# Tuning a minibinder against isochorismatase

The target is an isochorismatase from Pseudomonadota.

Target sequence: MRTAFIGLDYIIDIMHPQGKLARSASHALERNIIKKVNEVLEIAKLKNWLTIMVKVGFSAHYIEQPKHSPIFGKVHELGALKLGSEGTEFHPDLHVGNSLVLVKPRISAFYGTALDAALRANQIERVILGGVSTSWAVQSTARDAHDRDYQVYIVEEICAAGTQEEHLFSIQLMEKISTIVSVNELKNLL

Starting binder sequence: RKYPSWDQLQQMLADFKKAIREGGEKGVPSAELTQFLADQISADTGKGLTPKEQLAKTIAAWKAR

This is the structural model for those sequences.
């Protein structure tokens, strides 16, 4: 089955303890998600899957930022999610490799990006998701992928959120529209 | 300045939790704690501290907060 792995927002500002929007960083560290996503990227390489790493960010002038948004409306005051800054760099220990890199201006990786075009051009039928946060970038992208008729898989072990409870509830909701898998189950996927 | 590596953060968190638990301090890792540990690693980079010296300094600084 033609498959893509999509990693969401493994960037300093969102998942590193020193990031400017790092509410999920403690949960990410406790779950050791960077080591686990590197294992997933190695599995994807061995299986010859398309790998796509997505980051949220705004230009230096924040022209794409929705100022009315509760979640995005004040990020310019912190200098957060600024493209070209260290905050929008992928975590330095993440093995991005030759992955396609996309920048998204909103929560879903499909919104305002070449993601759907890239998936269709490569005849992708199945998308495998992981990222930060479980309840926002991952869930929004999962729901969007489902509504575009992709088969959706979530690697629970490489996701993190603000709390364990937030994470688990998001996984529970996504079980209705996706298949939840472990890293070990992913190794055995055809 | 460089952000601490994932391995440095993992090792410091594990060592800190072990030391605090054995000392009777609370062992709950919070966002505040993980940011503090990362800041200490960054501040100590290039200073030639042994791992034991860095851990002891970090514990003392945490307790003084």
């Amino acid at each position: 089955m033609r498959t893509a792995f999509i990693g969401l927002d493994y960037i300093i500002d969102i998942m590193h303890p020193q990031g400017k929007l790092a509410r999920s960083a403690s949960h990410a560290l406790e779950r050791n998600i960077i080591k686990k996503v590197n294992e997933v990227l190695e599995i994807a390489k061995l299986k010859n899957w398309l790998t796509i790493m997505v980051k949220v960010g705004f230009s230096a002038h924040y022209i794409e930022q929705p100022k009315h948004s509760p979640i995005f409306g004040k990020v310019h005051e912190l200098g957060a999610l600024k493209l070209g800054s260290e905050g929008t760099e992928f975590h330095p220990d993440l093995h991005v490799g030759n992955s396609l890199v996309l920048v998204k201006p909103r929560i879903s990786a499909f919104y305002g990006t070449a993601l759907d075009a890239a998936l269709r051009a490569n005849q992708i039928e199945r998308v495998i998701l992981g990222g930060v946060s479980t309840s926002w970038a991952v869930q929004s992208t999962a729901r969007d992928a489902h509504d575009r008729d992709y088969q959706v898989y979530i690697v629970e072990e490489i996701c993190a959120a603000g709390t364990q409870e937030e994470h688990l509830f998001s996984i529970q909701l996504m079980e209705k529209i996706s298949t939840i898998v472990s890293v070990n189950e992913l190794k055995n996927l055809l | 300045r460089k952000y601490p590596s994932w391995d440095q953060l993992q090792q410091m968190l594990a060592d800190f939790k072990k030391a605090i638990r054995e000392g009777g301090e609370k062992g709950v890792p919070s966002a505040e704690l993980t940011q503090f540990l990362a800041d200490q690693i960054s501040a100590d980079t290039g200073k030639g501290l042994t791992p034991k010296e860095q851990l002891a300094k970090t514990i003392a600084a945490w307790k003084a907060r």

Every structure and binding effect described here is a model's prediction, not an experimental finding.

## Round 1

The binder's Leu9, in helix 1, rests against the target's His16, Pro17 and Leu29, while Gln35, in helix 2, only grazes Pro17. If p.Leu9Pro/p.Gln35Phe were adopted, would it be worth keeping?

No, predicted binding declines, and the variant cannot be placed reliably on the target. Proline may disturb the helix and lose leucine's hydrophobic reach, but the two swaps cannot be judged separately.

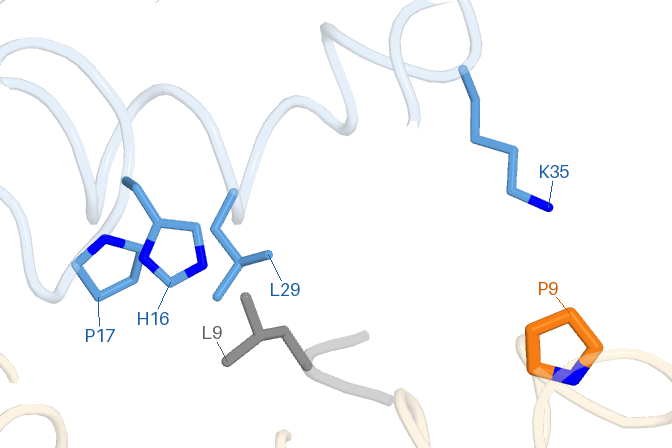
The p.Leu9Pro swap, overlaid on the earlier pose near target His16, Pro17, Leu29 and Lys35, with the old side chain gray, the new one orange and target residues blue. Each close-up shows one of several predicted models, with close polar atoms joined by dashes; the description keeps to bonds found in a majority of the models.

## Round 2

One turn along helix 1, the binder's Leu13 touches the target's Leu29. What is the expected effect of p.Leu13Thr on binding?

Little or none is expected, and the starting design stays. The variant's pose is uncertain, though, so this is weak evidence that a smaller, more polar residue can replace leucine.

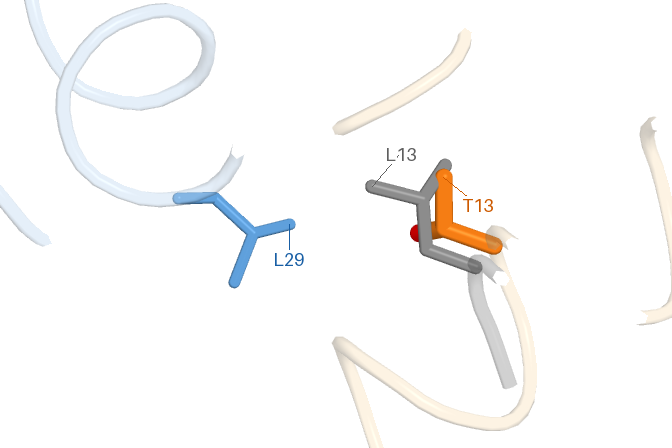
The p.Leu13Thr swap beside target Leu29.

## Round 3

The binder's loop residue Pro4 makes a backbone hydrogen bond to target His16. Leu9 covers target His16, Pro17 and Leu29, and Pro29, in another binder loop, meets target Glu30. Is the p.Pro4Val/p.Leu9Arg/p.Pro29Val variant predicted to bind more strongly?

No, it appears to bind more weakly, and no dependable pose emerges. Arginine's charge may suit Leu9's largely nonpolar niche poorly, although removing two prolines could also loosen the loops.

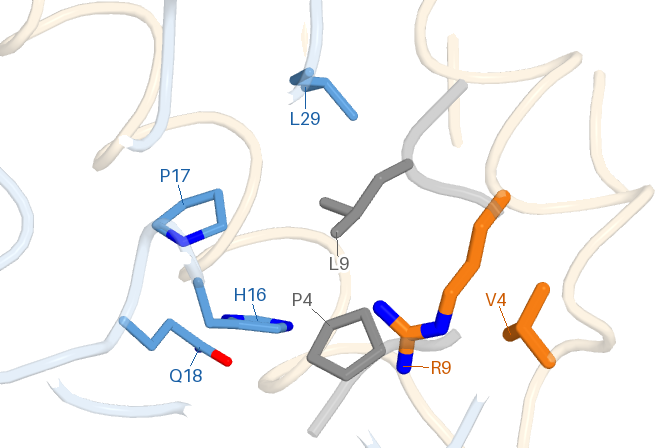
The p.Pro4Val and p.Leu9Arg swaps, overlaid on the earlier pose near target His16, Pro17, Gln18 and Leu29.

## Round 4

The binder's Ser5, just before helix 1, brushes the target's Asp93. Would p.Ser5Val be worth keeping?

No, modelled binding declines and the pose becomes uncertain. So faint a contact does not explain the loss. Serine often caps the start of a helix with its hydroxyl, which valine could not do.

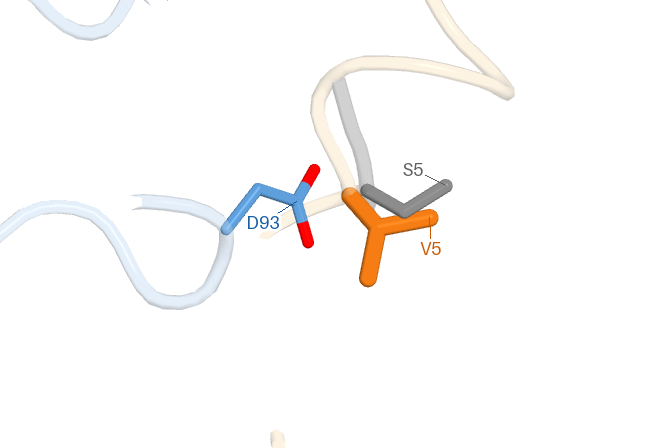
The p.Ser5Val swap beside target Asp93.

## Round 5

The binder's Arg1, Ser5 and Gln35 lightly touch the target's Glu86, Asp93 and Pro17, respectively. What should we expect from p.Arg1Leu/p.Ser5Arg/p.Gln35Asn?

It is expected to diminish binding. With no trustworthy pose, the cause stays open, though losing Ser5 is a suspect given round 4.

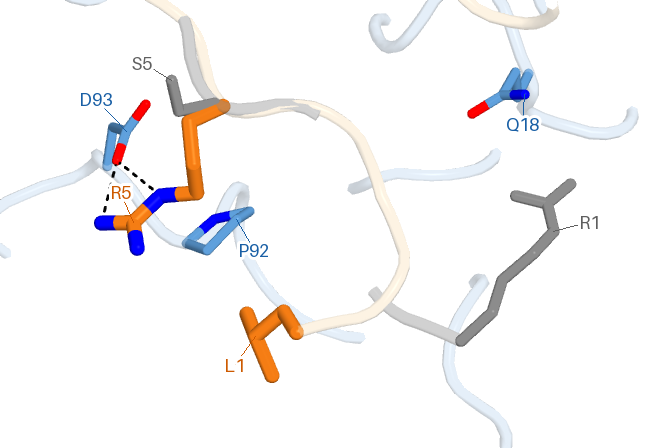
The p.Arg1Leu and p.Ser5Arg swaps near target Gln18, Pro92 and Asp93.

## Round 6

The binder's Thr45, in the loop after helix 2, makes no lasting contact with the target. Is p.Thr45Val predicted to bind more strongly?

Yes, far more strongly, and it becomes the best design so far. Val45 lies against target Gln18, and the interface shifts. The binder's Arg1 and Lys2 gain salt bridges to target Asp93 and Glu86, and Ser30 gains a hydrogen bond to Glu30. Meanwhile Pro4 loses its bond to His16, and Leu9 and Gln10 lose some packing. Trading a hydroxyl for a methyl probably favors this new seating, so the gain may reach well beyond one contact.

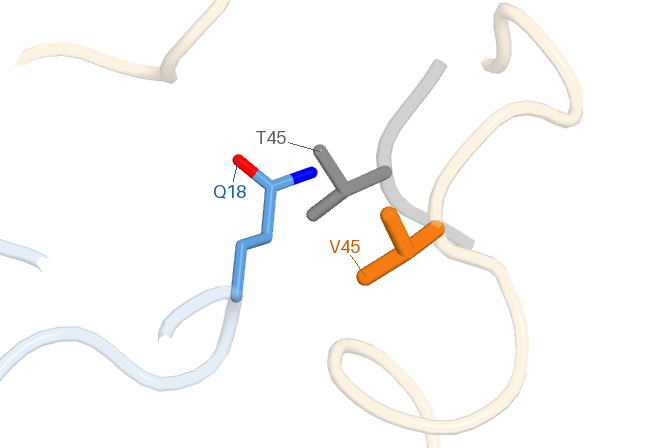
The p.Thr45Val swap beside target Gln18, with the old binder overlaid on the new pose.

## Round 7

In helix 2, the binder's Thr34 now sits against target Ser26, Leu29 and Glu30, hydrogen bonding to Glu30. If p.Thr34Pro were adopted, would it be worth keeping?

No, predicted binding falls steeply. Pro34 touches target Pro17, Ser26 and Leu29 but cannot donate a hydrogen bond to Glu30. The binder's Ser30 also loses its bond to Glu30, and Gln35 its backbone bond to Ser26. Proline likely both removes a useful hydroxyl and strains the helix.

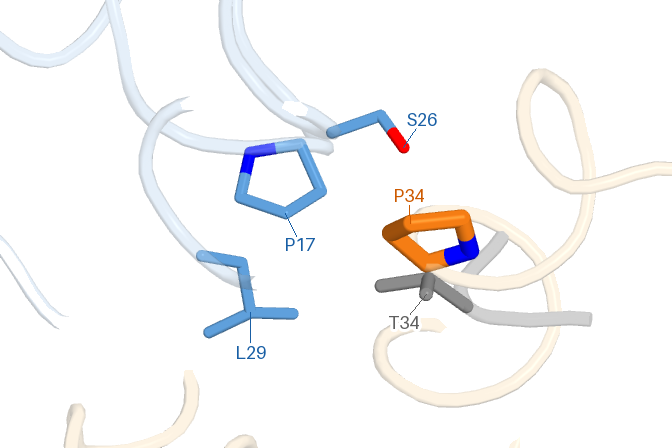
The p.Thr34Pro swap near target Pro17, Ser26 and Leu29, with the old binder overlaid on the new pose.

## Round 8

In helix 1, the binder's Gln10 hydrogen bonds to target Asn32 and the backbone of Leu29, while Lys17 forms a salt bridge with Glu30. What is the expected effect of p.Gln10Tyr/p.Lys17Asn?

Weaker binding is expected. Tyr10 leans on Leu29 and Asn32 without hydrogen bonding, Asn17 leaves the interface, and the binder's Thr34 and Gln35 lose hydrogen bonds too. New packing by Leu9, Leu13 and Thr34 apparently cannot repay the lost polar contacts.

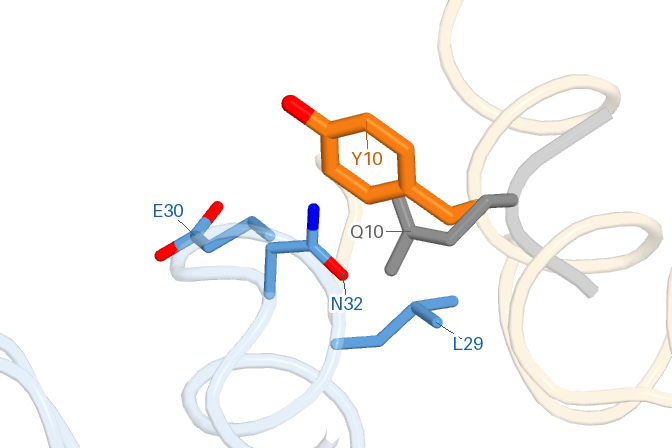
The p.Gln10Tyr swap near target Leu29, Glu30 and Asn32.

## Round 9

The binder's Arg1 touches target Pro92 and pairs with Asp93. In helix 2, Ser30 hydrogen bonds to target Glu30 and Ser42 skims Pro17. Is p.Arg1Tyr/p.Ser30Phe/p.Ser42Val predicted to bind more strongly?

No, it appears to bind much more weakly. Val42 settles against Pro17, but Tyr1 loses touch with the target and Phe30 only grazes Glu30. Replacing the partners of two acidic groups with aromatic rings is a plausible cause.

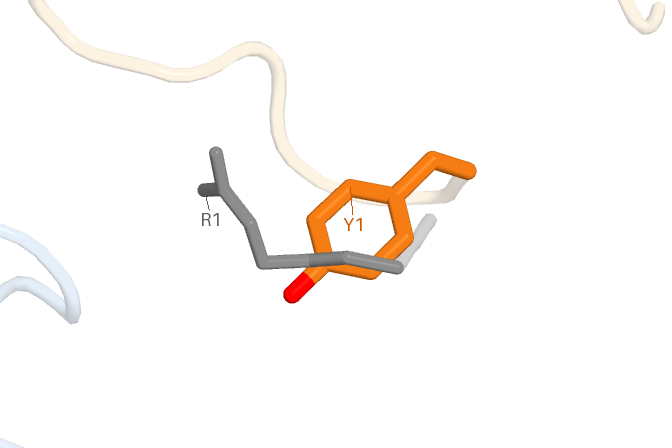
The p.Arg1Tyr swap, with the old binder overlaid on the new pose and no target residue near enough to draw.

## Round 10

The binder's Gln10 links target Asn32 and the Leu29 backbone, while Leu13 touches Leu29. Would p.Gln10Asn/p.Leu13Asn be worth adopting?

No, computed binding drops sharply, even though Pro4 and Leu9 regain contacts with target His16 and Pro17. Asn10 keeps the bond to Asn32 but, one carbon shorter, seems unable to reach the Leu29 backbone. Asn13 still meets Leu29, now with a polar amide. Either swap could be responsible.

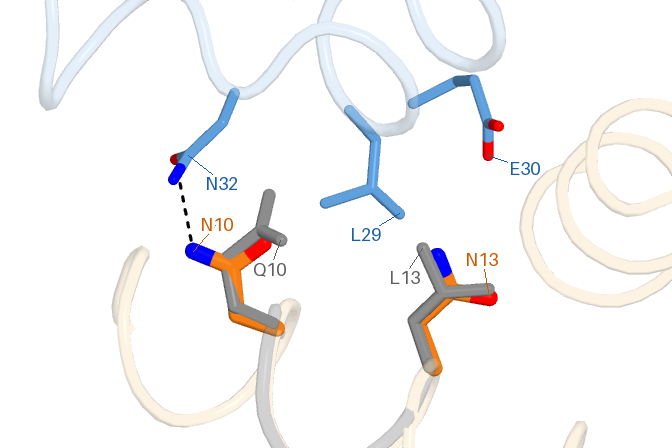
The p.Gln10Asn and p.Leu13Asn swaps near target Leu29, Glu30 and Asn32.

## Round 11

In helix 1, the binder's Asp7 brushes target Asp93 and Gln10 bonds to Leu29 and Asn32. In helix 2, Ala38 touches target Ser26. What effect should p.Asp7His/p.Gln10His/p.Ala38Tyr have?

It is expected to diminish binding greatly. Tyr38 spreads over target Pro17, Ala25, Ser26 and Leu29 and bonds to the Ala25 backbone. However, His7 drifts out of contact, His10 touches Asn32 without hydrogen bonding, the salt bridges of Arg1 and Lys2 vanish, and Tyr3 leaves target Ile12. The bulky tyrosine may displace the binder, or the loss of Gln10 may dominate.

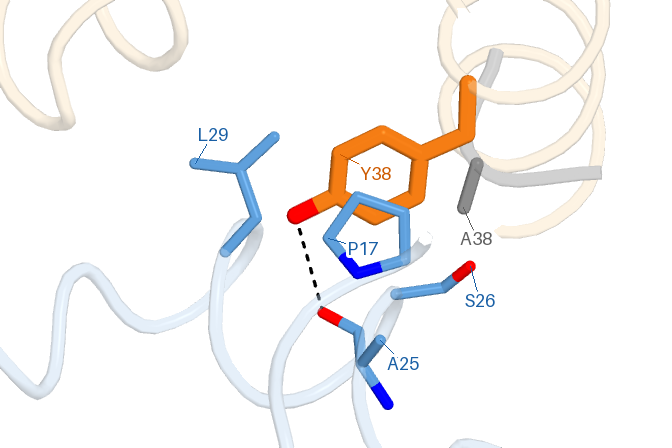
The p.Ala38Tyr swap near target Pro17, Ala25, Ser26 and Leu29.

## Round 12

In the best design so far, the binder's Leu9 rests against target His16. Is p.Leu9Lys predicted to bind more strongly?

No, it appears far weaker, with no reliable pose. This lone swap suggests that position 9 needs a hydrophobic side chain that suits a helix, which also fits the variants carrying proline and arginine there.

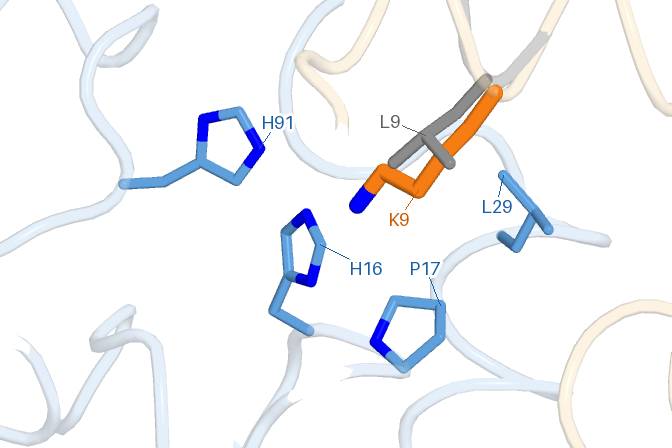
The p.Leu9Lys swap, overlaid on the earlier pose near target His16, Pro17, Leu29 and His91.

## Round 13

The binder's loop residue Lys2 pairs with target Glu86, Ser5 skims Asp93, and Ser30 bonds to Glu30. If p.Lys2Gln/p.Ser5Leu/p.Ser30Ala were adopted, would it be worth keeping?

No, predicted binding declines. Leu5 lies against Asp93 and Pro4 regains its bond to His16, but Gln2 merely grazes Gln18, Ala30 cannot bond to Glu30, and Tyr3 loses its hydrogen bond to Glu86. These polar losses, or the missing Ser5, may account for the result.

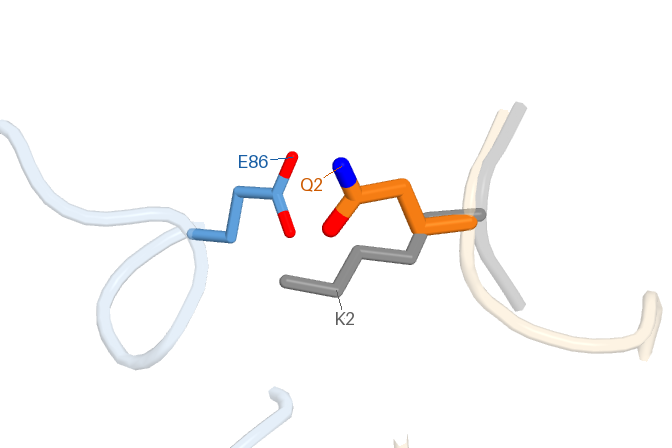
The p.Lys2Gln swap near target Glu86.

## Round 14

The binder's Lys17 pairs with target Glu30. In helix 2, Ile41 covers target Pro17 and Gln18, and Ser42 brushes Pro17. What is the expected effect of p.Lys17Ala/p.Ile41Ala/p.Ser42Ala?

Binding is expected to weaken. Ala17 makes no contact, Ala41 offers just a backbone hydrogen bond to Gln18, and Ala42 skims Pro17 and Gln18. Alanine probably gives up too much, whether the salt bridge, isoleucine's nonpolar surface or both.

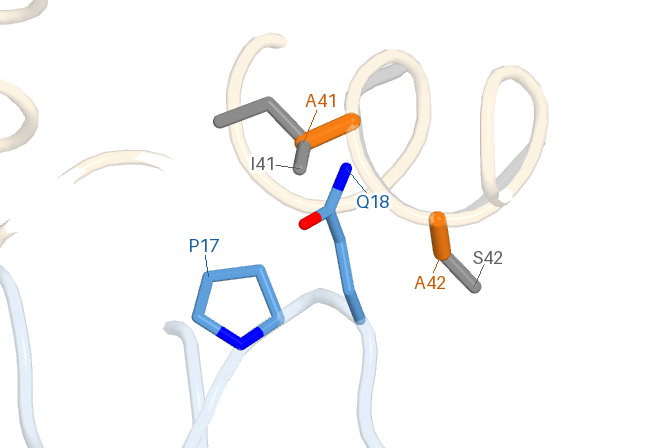
The p.Ile41Ala and p.Ser42Ala swaps near target Pro17 and Gln18.

## Round 15

The binder's Trp6, in helix 1, spans target Met15, Ala28, Leu29, Asn32, Ile34, His91 and Asp93. It hydrogen bonds to Asn32 and, through its backbone, to Asp93. Ala38 touches target Ser26. Is p.Trp6Asn/p.Ala38Val predicted to bind more strongly?

Yes, it appears to, and both swaps are carried forward. Asn6 keeps those hydrogen bonds and still touches Ile34 and Asp93, while Val38 reaches Pro17, Ala25 and Ser26. The binder's Pro4 and Leu9 engage the target's His16 to Gln18 loop more fully, although Gln35 loses a hydrogen bond to Ser26. A smaller residue at 6 and a modestly larger one at 38 may seat the helices better, but neither is tested alone.

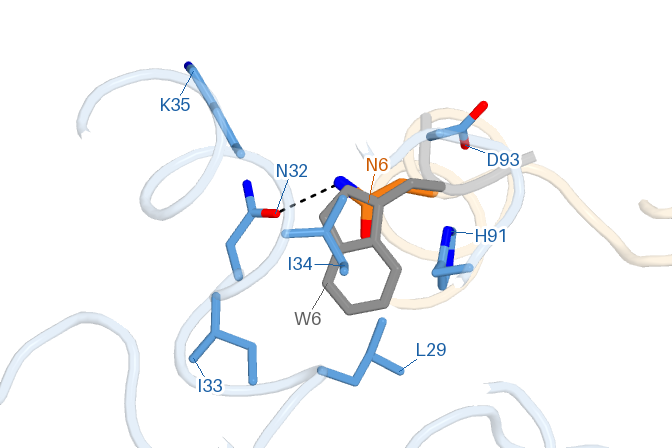
The p.Trp6Asn swap near target Leu29, Asn32, Ile34, His91 and Asp93.

## Round 16

The binder's Pro4 touches target Gln18 and makes a backbone bond to His16. Arg21 and Gly23, in helix 1, do not engage the target. Would p.Pro4Tyr/p.Arg21Lys/p.Gly23Ser be worth keeping?

Yes, predicted binding improves, making this the best design so far. Tyr4 keeps proline's contacts and adds a backbone hydrogen bond to Gln18, perhaps through the amide hydrogen that proline lacks. Lys21 and Ser23 stay off the interface, so Tyr4 is the likeliest contributor, though it is not isolated.

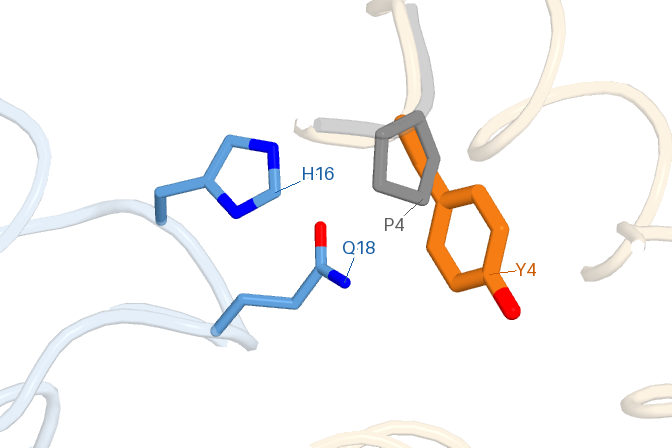
The p.Pro4Tyr swap beside target His16 and Gln18.

## Round 17

The binder's loop residue Tyr3 nestles among target Ile12, His16, Gln18 and Glu86, and Ser5 grazes Asp93. What should we expect from p.Tyr3Glu/p.Ser5Leu?

It is expected to diminish binding. Leu5 touches target Pro92 and Asp93, but Glu3 gives up the ring's packing and brings a negative charge close to Glu86. Both effects could hurt, as could replacing Ser5.

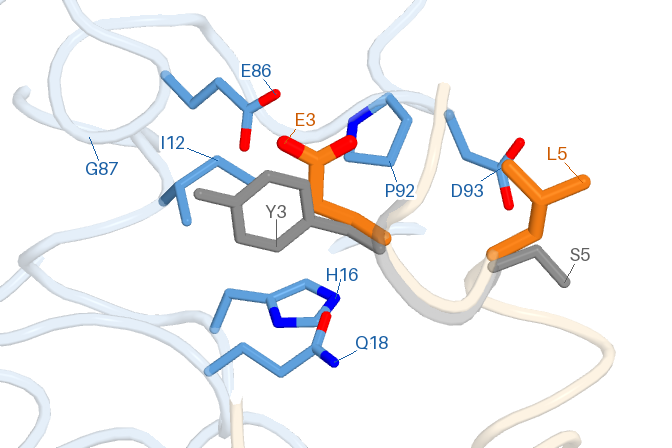
The p.Tyr3Glu and p.Ser5Leu swaps near target Ile12, His16, Gln18, Glu86, Pro92 and Asp93.

## Round 18

The binder's Ser30 bonds to target Glu30, while Gln8 in helix 1 and Ala61 in helix 3 make no regular contact. Is p.Gln8Asp/p.Ser30Asp/p.Ala61Gln predicted to bind more strongly?

No, it appears comparable and is not kept. Asp8 and Gln61 remain clear of the target, while Asp30 puts a like charge near Glu30. The contacts do not explain why this is tolerated, but Ser30's hydrogen bond seems dispensable here.

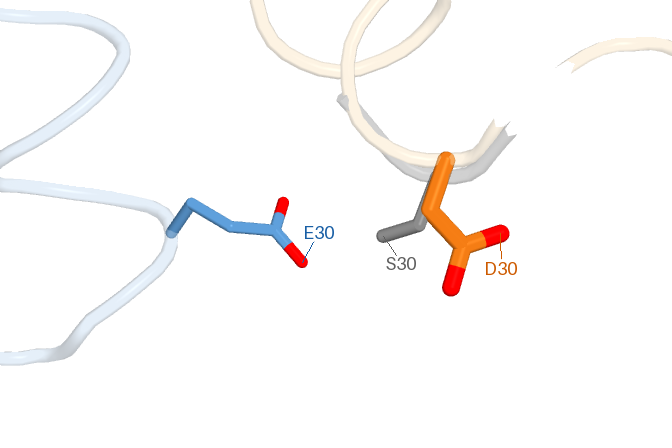
The p.Ser30Asp swap beside target Glu30.

## What the target wants from a binder

The overall best is the round 16 design, p.Pro4Tyr/p.Trp6Asn/p.Arg21Lys/p.Gly23Ser/p.Ala38Val/p.Thr45Val. It is predicted to bind far better than the start, with a confidently modelled interface.

Final binder sequence: RKYYSNDQLQQMLADFKKAIKESGEKGVPSAELTQFLVDQISADVGKGLTPKEQLAKTIAAWKAR

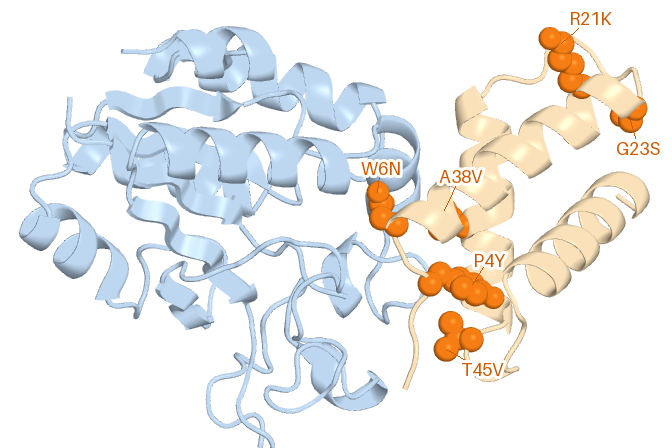
The final complex, with the target pale blue, the binder pale orange and side chains that differ from the start as orange spheres.

The predictions favor covering the target's His16 to Gln18 loop and the neighboring helix with hydrophobic side chains: the binder's Leu9, Leu13, Val38, Ile41 and Val45. Single swaps give the clearest support to Leu9 and Val45. The binder's Tyr3 adds an aromatic ring against target Ile12, and Tyr4 ties its backbone to the target loop.

Around this patch, they favor well-placed polar groups. The binder's Asn6 bonds to target Asn32 and Asp93, and Gln10 has the length to link Asn32 with the Leu29 backbone. Target Glu30 takes a positive charge from Lys17 and a hydroxyl from Thr34, with Ser30 apparently less important.

They disfavor charge at binder position 9 and proline at 9 or 34, and probably an acid at 3. Every variant replacing Ser5, Gln10 or Lys17 also fares worse, though only Ser5 is changed alone. Finally, more contact is not always favored: the design with a broad tyrosine at 38 loses ground, while the one that gives up Trp6 gains it.